Designing a minibinder against a Thalassobaculum response regulatory domain

The starting design is an 87-residue helical minibinder that rests its second and third helices against the target, a response regulatory domain-containing protein from Thalassobaculum. Structures and binding effects alike are computed, and none has been tested experimentally.

Target sequence: MGPRTALVADDCALTREVHADLLRSIGLAVTAVGSGNAAAEAVRRAIAAHRRVYDLTLLDFDMADGDGLSSARQIRSAQAGLWAAPLLCVTGHRLDRVEPACFAAGFDAVLSKPFRLETVARWLRNPAVG

Starting binder sequence: MYKKELIELAEKVDESLEELEKAAEKKSIDDEEKKEAAQEFIVYLRAYIENVVELLESGIMSEKRFIKRMKKAQRLIARIYAEFMAQ

Predicted structure:
């Protein structure tokens, strides 16, 4: 019964650090990676090693090595048959421009950068039953 | 009691961020991409500070953790200085 876990992906080192630290400040154990492909790898490793998914995944929309859409598709594929934990996209783009593609890729929500921690925390306080 | 120490720390962090903002605006950054990145990081650091204050005010974050996070913000500001303003 360890702490709740989160995965953060952003190819900008400072933004990645800020996002990880914010989530850690509300008690999450955070794995932070620099690309969408690294995020998908982290998910596959967590499932293979412990048969667990991250309790929350936060992906940047634009990343050089596997963007957010590609990463989300890989993550949802890896989670097939397991709990579809909250998968959130953060973006500097206009939300109406990216939301349709994000939802199609399997994101549960799209947030503007910078995001409010309260908005992200709500996904942890509203767990789906089943 | 915590109010004075917390206020002083938050003011120091805000002053450091203001100094970084002025340096980014005044000092010519050789790479336009780096200049834009530094300005975006400043926006993120302001949001970070605001989120941490909100956690303290809502009772979720302890004073000890707040101080740790504000000192973290100071280190992030210094890191931006080193990465983007040093020549």
């Amino acid at each position: 019964m360890g702490p709740r876990t989160a995965l953060v992906a952003d190819d900008c080192a400072l933004t990645r650090e800020v996002h990880a630290d914010l989530l850690r400040s509300i008690g999450l154990a955070v794995t932070a990676v620099g690309s969408g492909n690294a995020a998908a790898e982290a998910v596959r490793r967590a499932i293979a090693a412990h048969r667990r998914v991250y309790d929350l995944t936060l992906l940047d929309f634009d990343m050089a090595d596997g963007d957010g859409l590609s990463s989300a598709r890989q993550i949802r594929s890896a989670q097939a048959g397991l709990w579809a934990a909250p998968l959130l996209c953060v973006t500097g783009h206009r939300l109406d421009r990216v939301e349709p593609a994000c939802f199609a890729a399997g994101f549960d929500a799209v947030l503007s950068k910078p995001f409010r921690l309260e908005t992200v925390a709500r996904w942890l306080r509203n767990p789906a039953v089943g | 009691m915590y109010k004075k120490e917390l206020i002083e720390l938050a003011e120091k962090v805000d002053e450091s961020l203001e100094e970084l903002e002025k340096a980014a605006e005044k000092k010519s950054i050789d790479d336009e991409e780096k200049k834009e990145a530094a300005q975006e990081f400043i926006v993120y650091l302001r949001a970070y500070i605001e989120n941490v204050v909100e956690l303290l005010e809502s009772g979720i974050m302890s004073e000890k953790r707040f101080i740790k996070r504000m000192k973290k913000a100071q280190r992030l500001i210094a890191r931006i200085y080193a990465e983007f303003m040093a020549q």

Binder helix 2 lies across a target helix bearing Leu14, Val18 and Leu22 and the target loop from Lys113 to Arg116. Helix 3 faces target Leu14, Glu17, Asp21 and Ser25. Below, residues belong to the binder unless assigned to the target, and each variant is made from, and compared with, the best design so far.

1. Phe41 packs against target Cys12 and Leu14, and Arg69 forms a salt bridge with target Asp21. Could p.Phe41Met/p.Arg69Tyr weaken the interaction? Unlikely; predicted binding stays similar, and the starting design is kept. Met41 touches target Leu14 and Thr15, while Tyr69 contacts target Ser25 and hydrogen-bonds to the backbone of target Arg24. These gains may offset the lost salt bridge and a backbone hydrogen bond that Arg65 gives up.

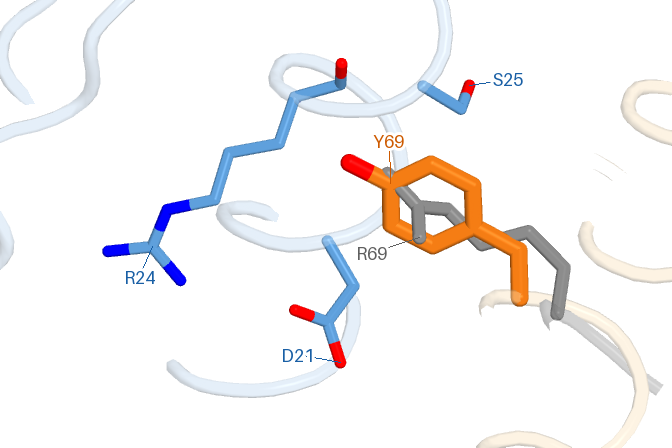
The p.Arg69Tyr change beside target Asp21, Arg24 and Ser25, with the old side chain gray, the new one orange and target residues blue. These views use one predicted model apiece and draw its polar contacts as dashes; only those that persist from model to model count as bonds in the text.

2. Lys72 pairs with target Glu17 and Asp21, whereas Arg79 only grazes that glutamate. Is binding impaired by p.Lys72Leu/p.Arg79Met, both in helix 3? Yes, it is predicted to be, and the variant is dropped. No reliable bound arrangement emerges. Removing positive charge opposite an acidic patch is a plausible cause.

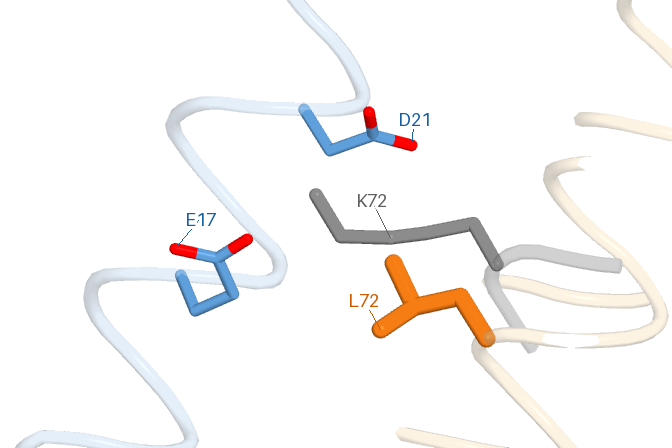
The p.Lys72Leu change near target Glu17 and Asp21.

3. Tyr44 touches target Thr15, His19, Lys113 and Pro114; Glu54 pairs with target Arg116; and Arg65 hydrogen-bonds to the backbone of target Ser25. Can p.Tyr44Trp/p.Glu54Asp/p.Arg65Tyr/p.Lys72Ile, which also replaces the lysine at the acidic patch, be regarded as beneficial? No, it is predicted to be detrimental and is discarded. The binder's placement becomes uncertain. Tryptophan may crowd its site and isoleucine cannot form salt bridges, but their effects cannot be separated.

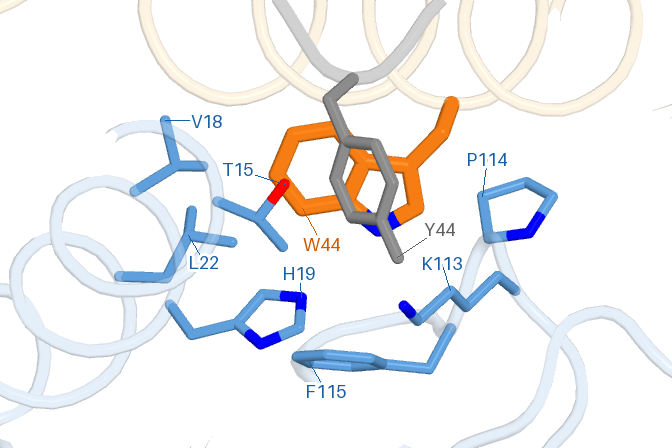
The p.Tyr44Trp change amid target Thr15, His19, Lys113 and Pro114.

4. Leu55, in helix 2, packs against target Ile26 and Leu117. Does p.Tyr44Gln/p.Leu55Ala/p.Arg65His/p.Lys72Pro, which alters it and three contact residues just described, do anything to binding? Yes, it weakens predicted binding and is not kept. The complex cannot be modelled with confidence. Proline may disrupt helix 3, and alanine offers less hydrophobic surface than leucine.

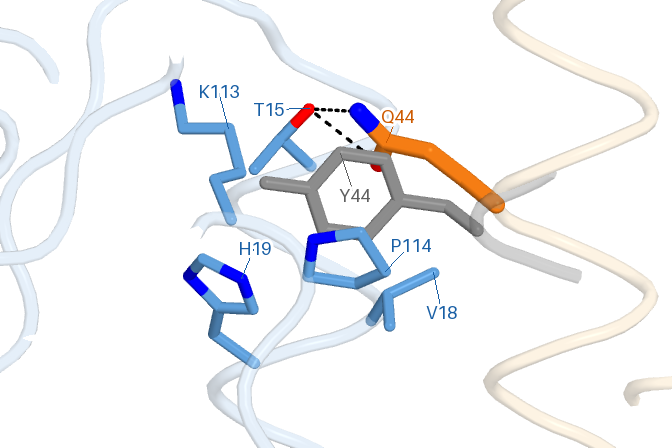
The p.Tyr44Gln change amid target Thr15, His19, Lys113 and Pro114.

5. Could p.Arg65Met/p.Arg79Lys, replacing the arginines that reach target Ser25 and skim target Glu17, weaken the interaction? Unlikely; it should stay similar in the model, so the starting design stands. Neither new residue holds a steady contact, and Tyr44 loses touch with target His19. Both arginines appear dispensable.

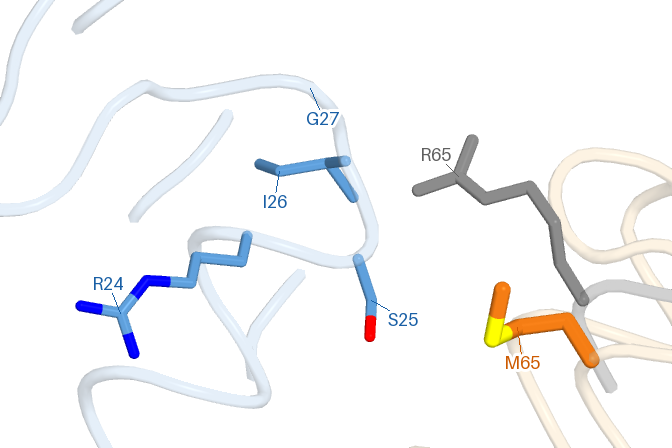
The p.Arg65Met change near target Arg24, Ser25 and Ile26.

6. Is binding impaired by p.Leu55Val/p.Arg65Pro, at the residues meeting target Ile26 and Leu117 and the target Ser25 backbone, respectively? Yes, the prediction is weaker binding, and the variant is set aside. No dependable complex is obtained. Since methionine is tolerated at 65, the likelier causes are proline distorting helix 3 or valine packing poorly at 55.

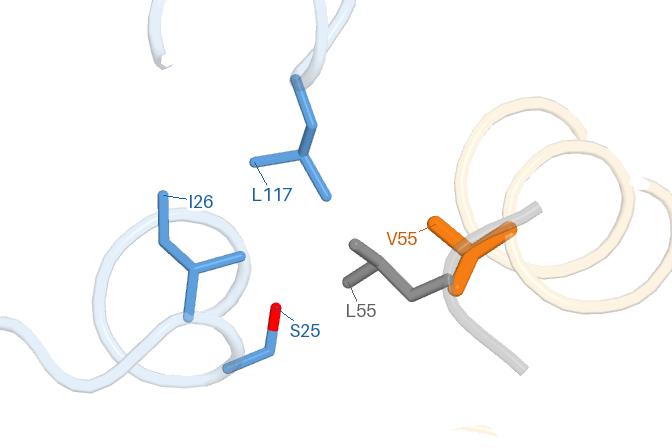
The p.Leu55Val change near target Ser25, Ile26 and Leu117.

7. Asn51, in helix 2, touches target Leu22 and hydrogen-bonds to the backbone of target Leu117. Can p.Phe41Gln/p.Tyr44Ile/p.Asn51Ser/p.Arg69Ala, which also replaces the aromatic rings near target Leu14 and Thr15 and an arginine paired with target Asp21, be regarded as beneficial? Yes, the predicted gain is large, and this becomes the best design so far. Gln41 keeps the phenylalanine's partners, Ile44 packs against target Leu14, Thr15 and Lys113, and Ser51 retains only target Leu22. Ala69 makes no steady contact, Arg65 loses its hydrogen bond, and Lys72 loses its bridge to target Asp21. The contacts do not explain the gain; smaller side chains may let helix 2 settle better, but no single change can be credited.

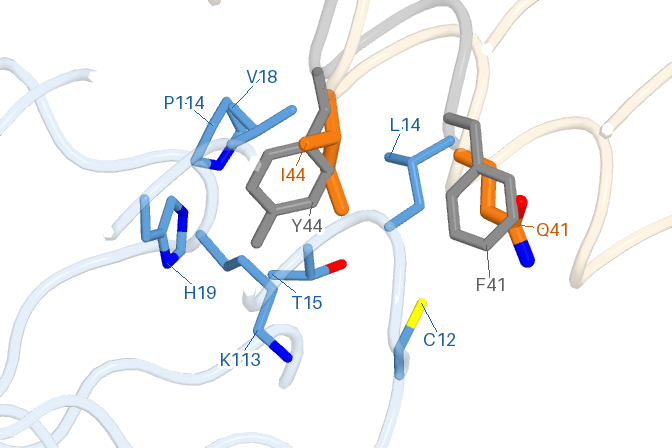
The p.Tyr44Ile and p.Phe41Gln changes near target Cys12, Leu14, Thr15 and Lys113.

8. Tyr48, in helix 2, packs against target Val18, Asp21 and Leu22 and hydrogen-bonds to the aspartate; Arg75, in helix 3, pairs with target Glu17. Does p.Tyr48Phe/p.Arg75His do anything to binding? Yes, it greatly weakens predicted binding and is rejected. Phe48 keeps the packing but lacks the hydroxyl for the hydrogen bond, and His75 makes no steady contact. Either polar loss could be responsible, and extra packing by Ile44, Leu55 and Met61 does not compensate.

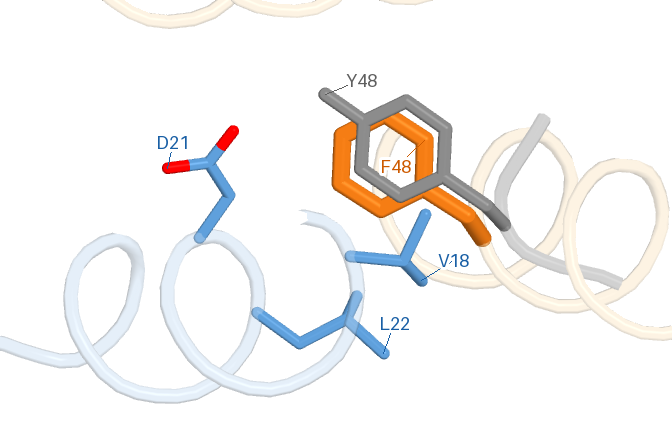
The p.Tyr48Phe change against target Val18, Asp21 and Leu22.

9. Ser51 touches only target Leu22, and Arg79 brushes target Ala13, Leu14 and Glu17. Could p.Ser51Asp/p.Arg79Lys weaken the interaction? Unlikely; it is predicted to strengthen it, and the variant becomes the best design so far. Asp51 keeps target Leu22, forms a salt bridge with target Arg116 and restores the hydrogen bond to the target Leu117 backbone. Glu50 now pairs with the same arginine. Lys79 has no steady contact, so the aspartate, whose charge suits both the arginine and a backbone amide, is the probable source of the gain.

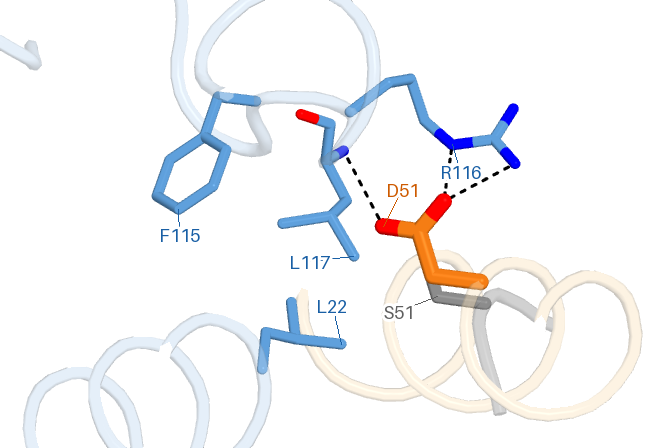
The p.Ser51Asp change beside target Leu22, Arg116 and Leu117.

10. Gln41 rests on target Cys12 and Leu14, and Tyr48 still hydrogen-bonds to target Asp21. Is binding impaired by p.Gln41Met/p.Tyr48Phe? Yes, severely in the prediction, so neither change is kept. Met41 touches only target Leu14, Phe48 holds only target Val18 and Leu22, and Lys72 packs less against target Asp21. The resemblance to variant 8 suggests that the tyrosine hydroxyl matters.

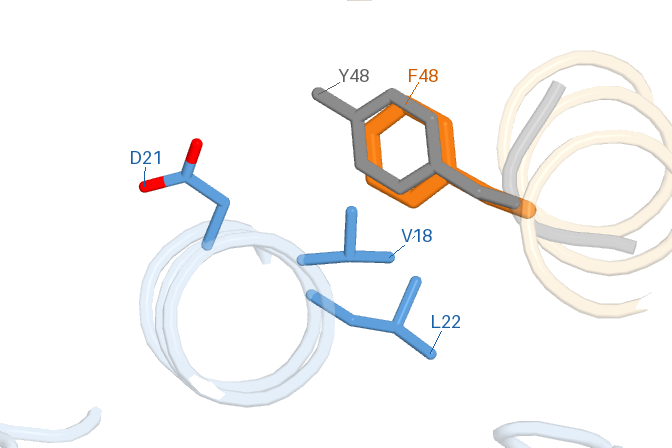
The p.Tyr48Phe change facing target Val18, Asp21 and Leu22.

11. Tyr48 and Lys72 engage target Asp21, Asp51 pairs with target Arg116, and Leu55 touches target Leu117. Can p.Tyr48His/p.Asp51Met/p.Leu55Ala/p.Lys72Leu be regarded as beneficial? No, it is predicted to be highly detrimental and is discarded. His48 no longer reaches the aspartate, Leu72 touches it without a salt bridge, and Ala55 has no steady contact. Met51 packs along target Pro114 to Arg116, but the arginine's bridges to positions 50 and 51 vanish. Added packing apparently cannot replace so much polar bonding.

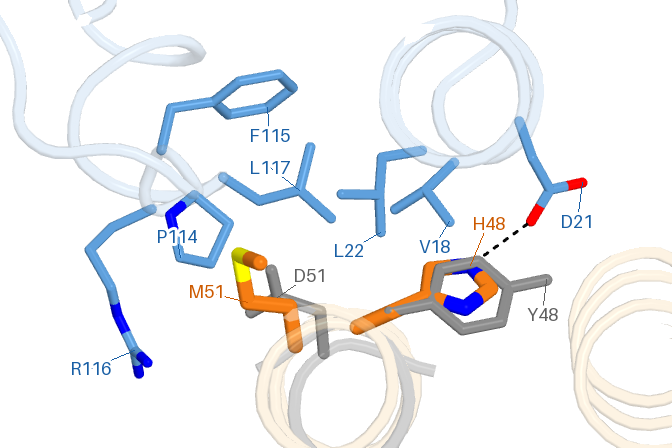
The p.Asp51Met and p.Tyr48His changes near target Asp21, Leu22, Arg116 and Leu117.

12. Gln41 and, from helix 3, Leu76 both touch target Leu14. Does p.Gln41Met/p.Leu76Phe do anything to binding? Yes, modelled binding weakens, and the variant is dropped. Met41 again misses target Cys12. Phe76 spreads onto target Glu17 and Val18, while Lys72 loses its packing against that glutamate, hinting that the ring crowds the lysine.

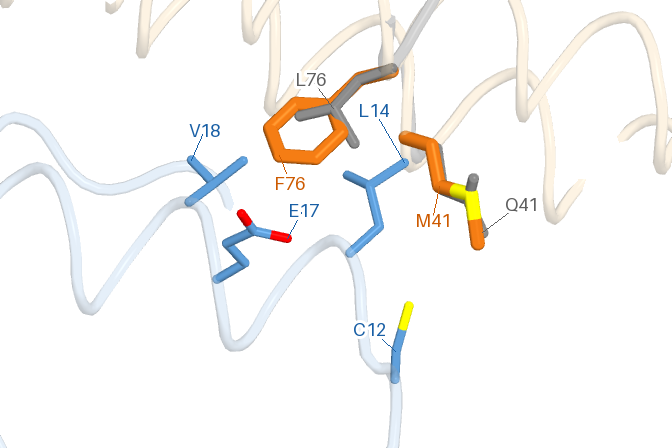
The p.Leu76Phe and p.Gln41Met changes around target Cys12, Leu14, Glu17 and Val18.

13. Val52 in helix 2 grazes target Leu22, while Ile60 in the following loop and Arg65 skim target Ser25. Could p.Gln41Val/p.Val52Tyr/p.Ile60Leu/p.Arg65Asn, which also replaces the glutamine on target Cys12 and Leu14, weaken the interaction? Yes, a large loss is predicted, and it is not kept. Val41 retains only target Leu14, Tyr52 meets target Ser25, and Leu60 and Asn65 hold no steady contact. Tyr48 loses its hydrogen bond, Asp51 and Leu76 lose packing, and Glu40 approaches the like-charged target Asp10. The bulky tyrosine may be shifting the whole binder.

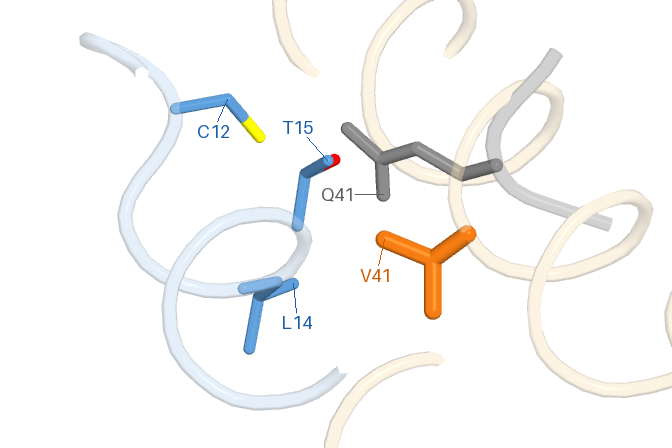
The p.Gln41Val change near target Cys12, Leu14 and Thr15.

14. Val43 and Ala47, a turn apart in helix 2, both pack against target Pro114. Is binding impaired by p.Val43Gly/p.Ala47Asn? No, it is predicted to be preserved, though the variant is not adopted. Gly43 scarcely reaches the proline, but Asn47 keeps it, touches target Arg116 and hydrogen-bonds to the target Phe115 backbone. This may balance the packing lost at 43 and between Lys72 and target Asp21.

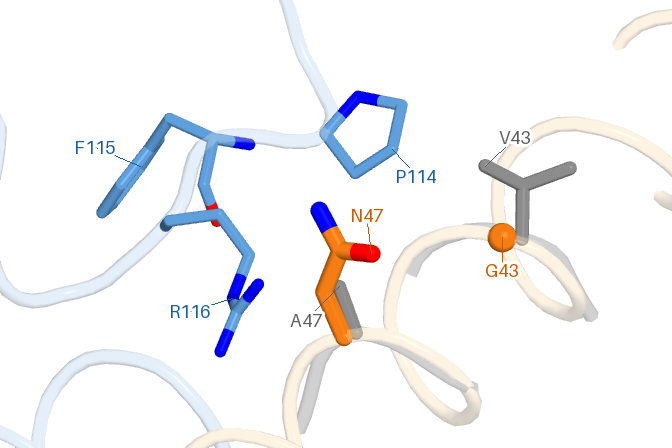
The p.Ala47Asn and p.Val43Gly changes along target Pro114, Phe115 and Arg116.

15. Ala47 sits on target Pro114, Tyr48 and Lys72 bond to target Asp21, and Arg65 skims target Arg24 and Ser25. Can p.Ala47Gly/p.Tyr48Phe/p.Arg65Leu/p.Lys72Arg be regarded as beneficial? No, predicted binding falls sharply, and the variant is rejected. No reliable placement is found. The missing hydroxyl is again a suspect, and glycine may loosen helix 2.

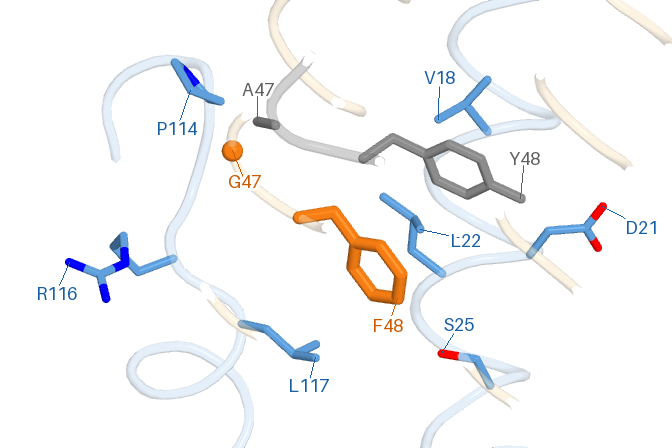
The p.Tyr48Phe and p.Ala47Gly changes near target Val18, Asp21, Leu22 and Pro114.

16. Does p.Ala47Asn/p.Leu76Phe, at the residues touching target Pro114 and Leu14 respectively, do anything to binding? Yes, it is expected to weaken it and is set aside. Asn47 hydrogen-bonds to target Arg116 and the target Phe115 backbone, but Glu50 loses its bridge to that arginine. Phe76 adds contact with target Glu17. Read with variants 12 and 14, this points tentatively to the phenylalanine.

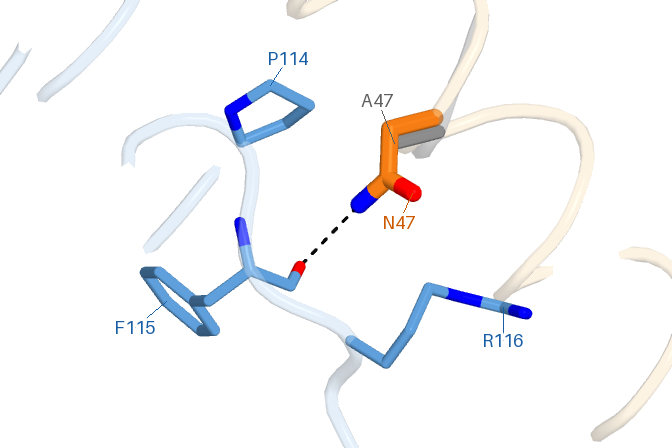
The p.Ala47Asn change beside target Pro114, Phe115 and Arg116.

17. Val43 packs against target Pro114, and the loop residue Met61 brushes target Ser25. Could p.Val43Leu/p.Met61Glu weaken the interaction? Unlikely; predicted binding stays similar, and the best design so far stands. Each new residue keeps its predecessor's contact, suggesting that both positions are tolerant.

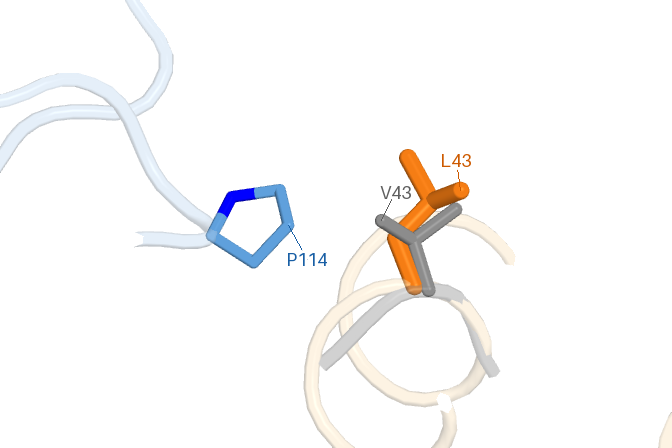
The p.Val43Leu change next to target Pro114.

18. Tyr48 spans target Val18, Asp21 and Leu22, and Leu55 rests on target Leu117. Is binding impaired by p.Tyr48Ile/p.Leu55Phe? Yes, the predicted loss is large, and the variant is discarded. The model gives no trustworthy complex. Isoleucine lacks tyrosine's reach and hydroxyl, and phenylalanine may be too bulky at 55.

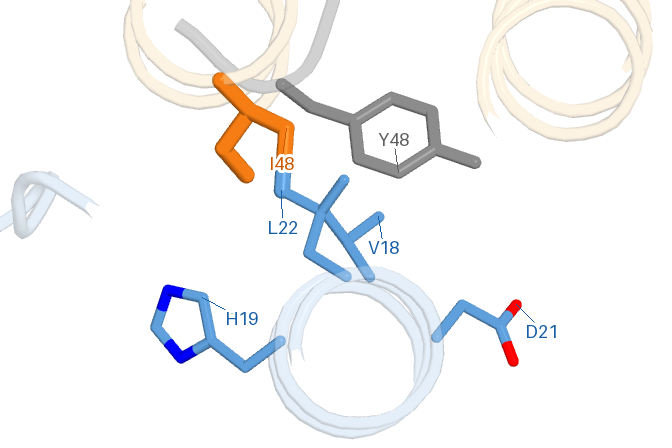
The p.Tyr48Ile change near target Val18, His19, Asp21 and Leu22.

The best design overall is variant 9, which carries p.Phe41Gln/p.Tyr44Ile/p.Asn51Asp/p.Arg69Ala/p.Arg79Lys relative to the start. It has a confidently modelled interface and far better predicted binding than the starting design.

Final binder sequence: MYKKELIELAEKVDESLEELEKAAEKKSIDDEEKKEAAQEQIVILRAYIEDVVELLESGIMSEKRFIKAMKKAQRLIAKIYAEFMAQ

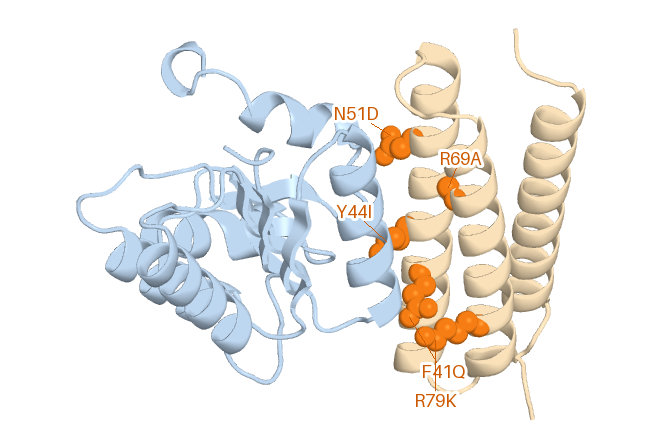
The whole final complex, with the target pale blue, the binder pale orange and side chains that differ from the start as orange spheres.

The predictions favor a hydrophobic center flanked by complementary charges. Tyrosine at 48 covers target Val18 and Leu22 while hydrogen-bonding to target Asp21, and every variant replacing it fares far worse, though always with other changes. Asp51, supported by Glu50 and Glu54, suits target Arg116, while Lys72 suits target Glu17 and Asp21, and Glu40 pairs with target Lys113. Moderate side chains complete the fit: Gln41, Leu76 and Ile80 around target Leu14, Ile44 on target Thr15 and Val18, Val43 and Ala47 on target Pro114, and Leu55 on target Leu117.

Positions 43, 61, 65 and 79 appear more forgiving. With the caution that no change is tested alone, the predictions argue against losing the Tyr48 hydroxyl, removing the charge at 51 or 72, putting aromatic bulk at 52, 55 or 76, and placing proline in helix 3.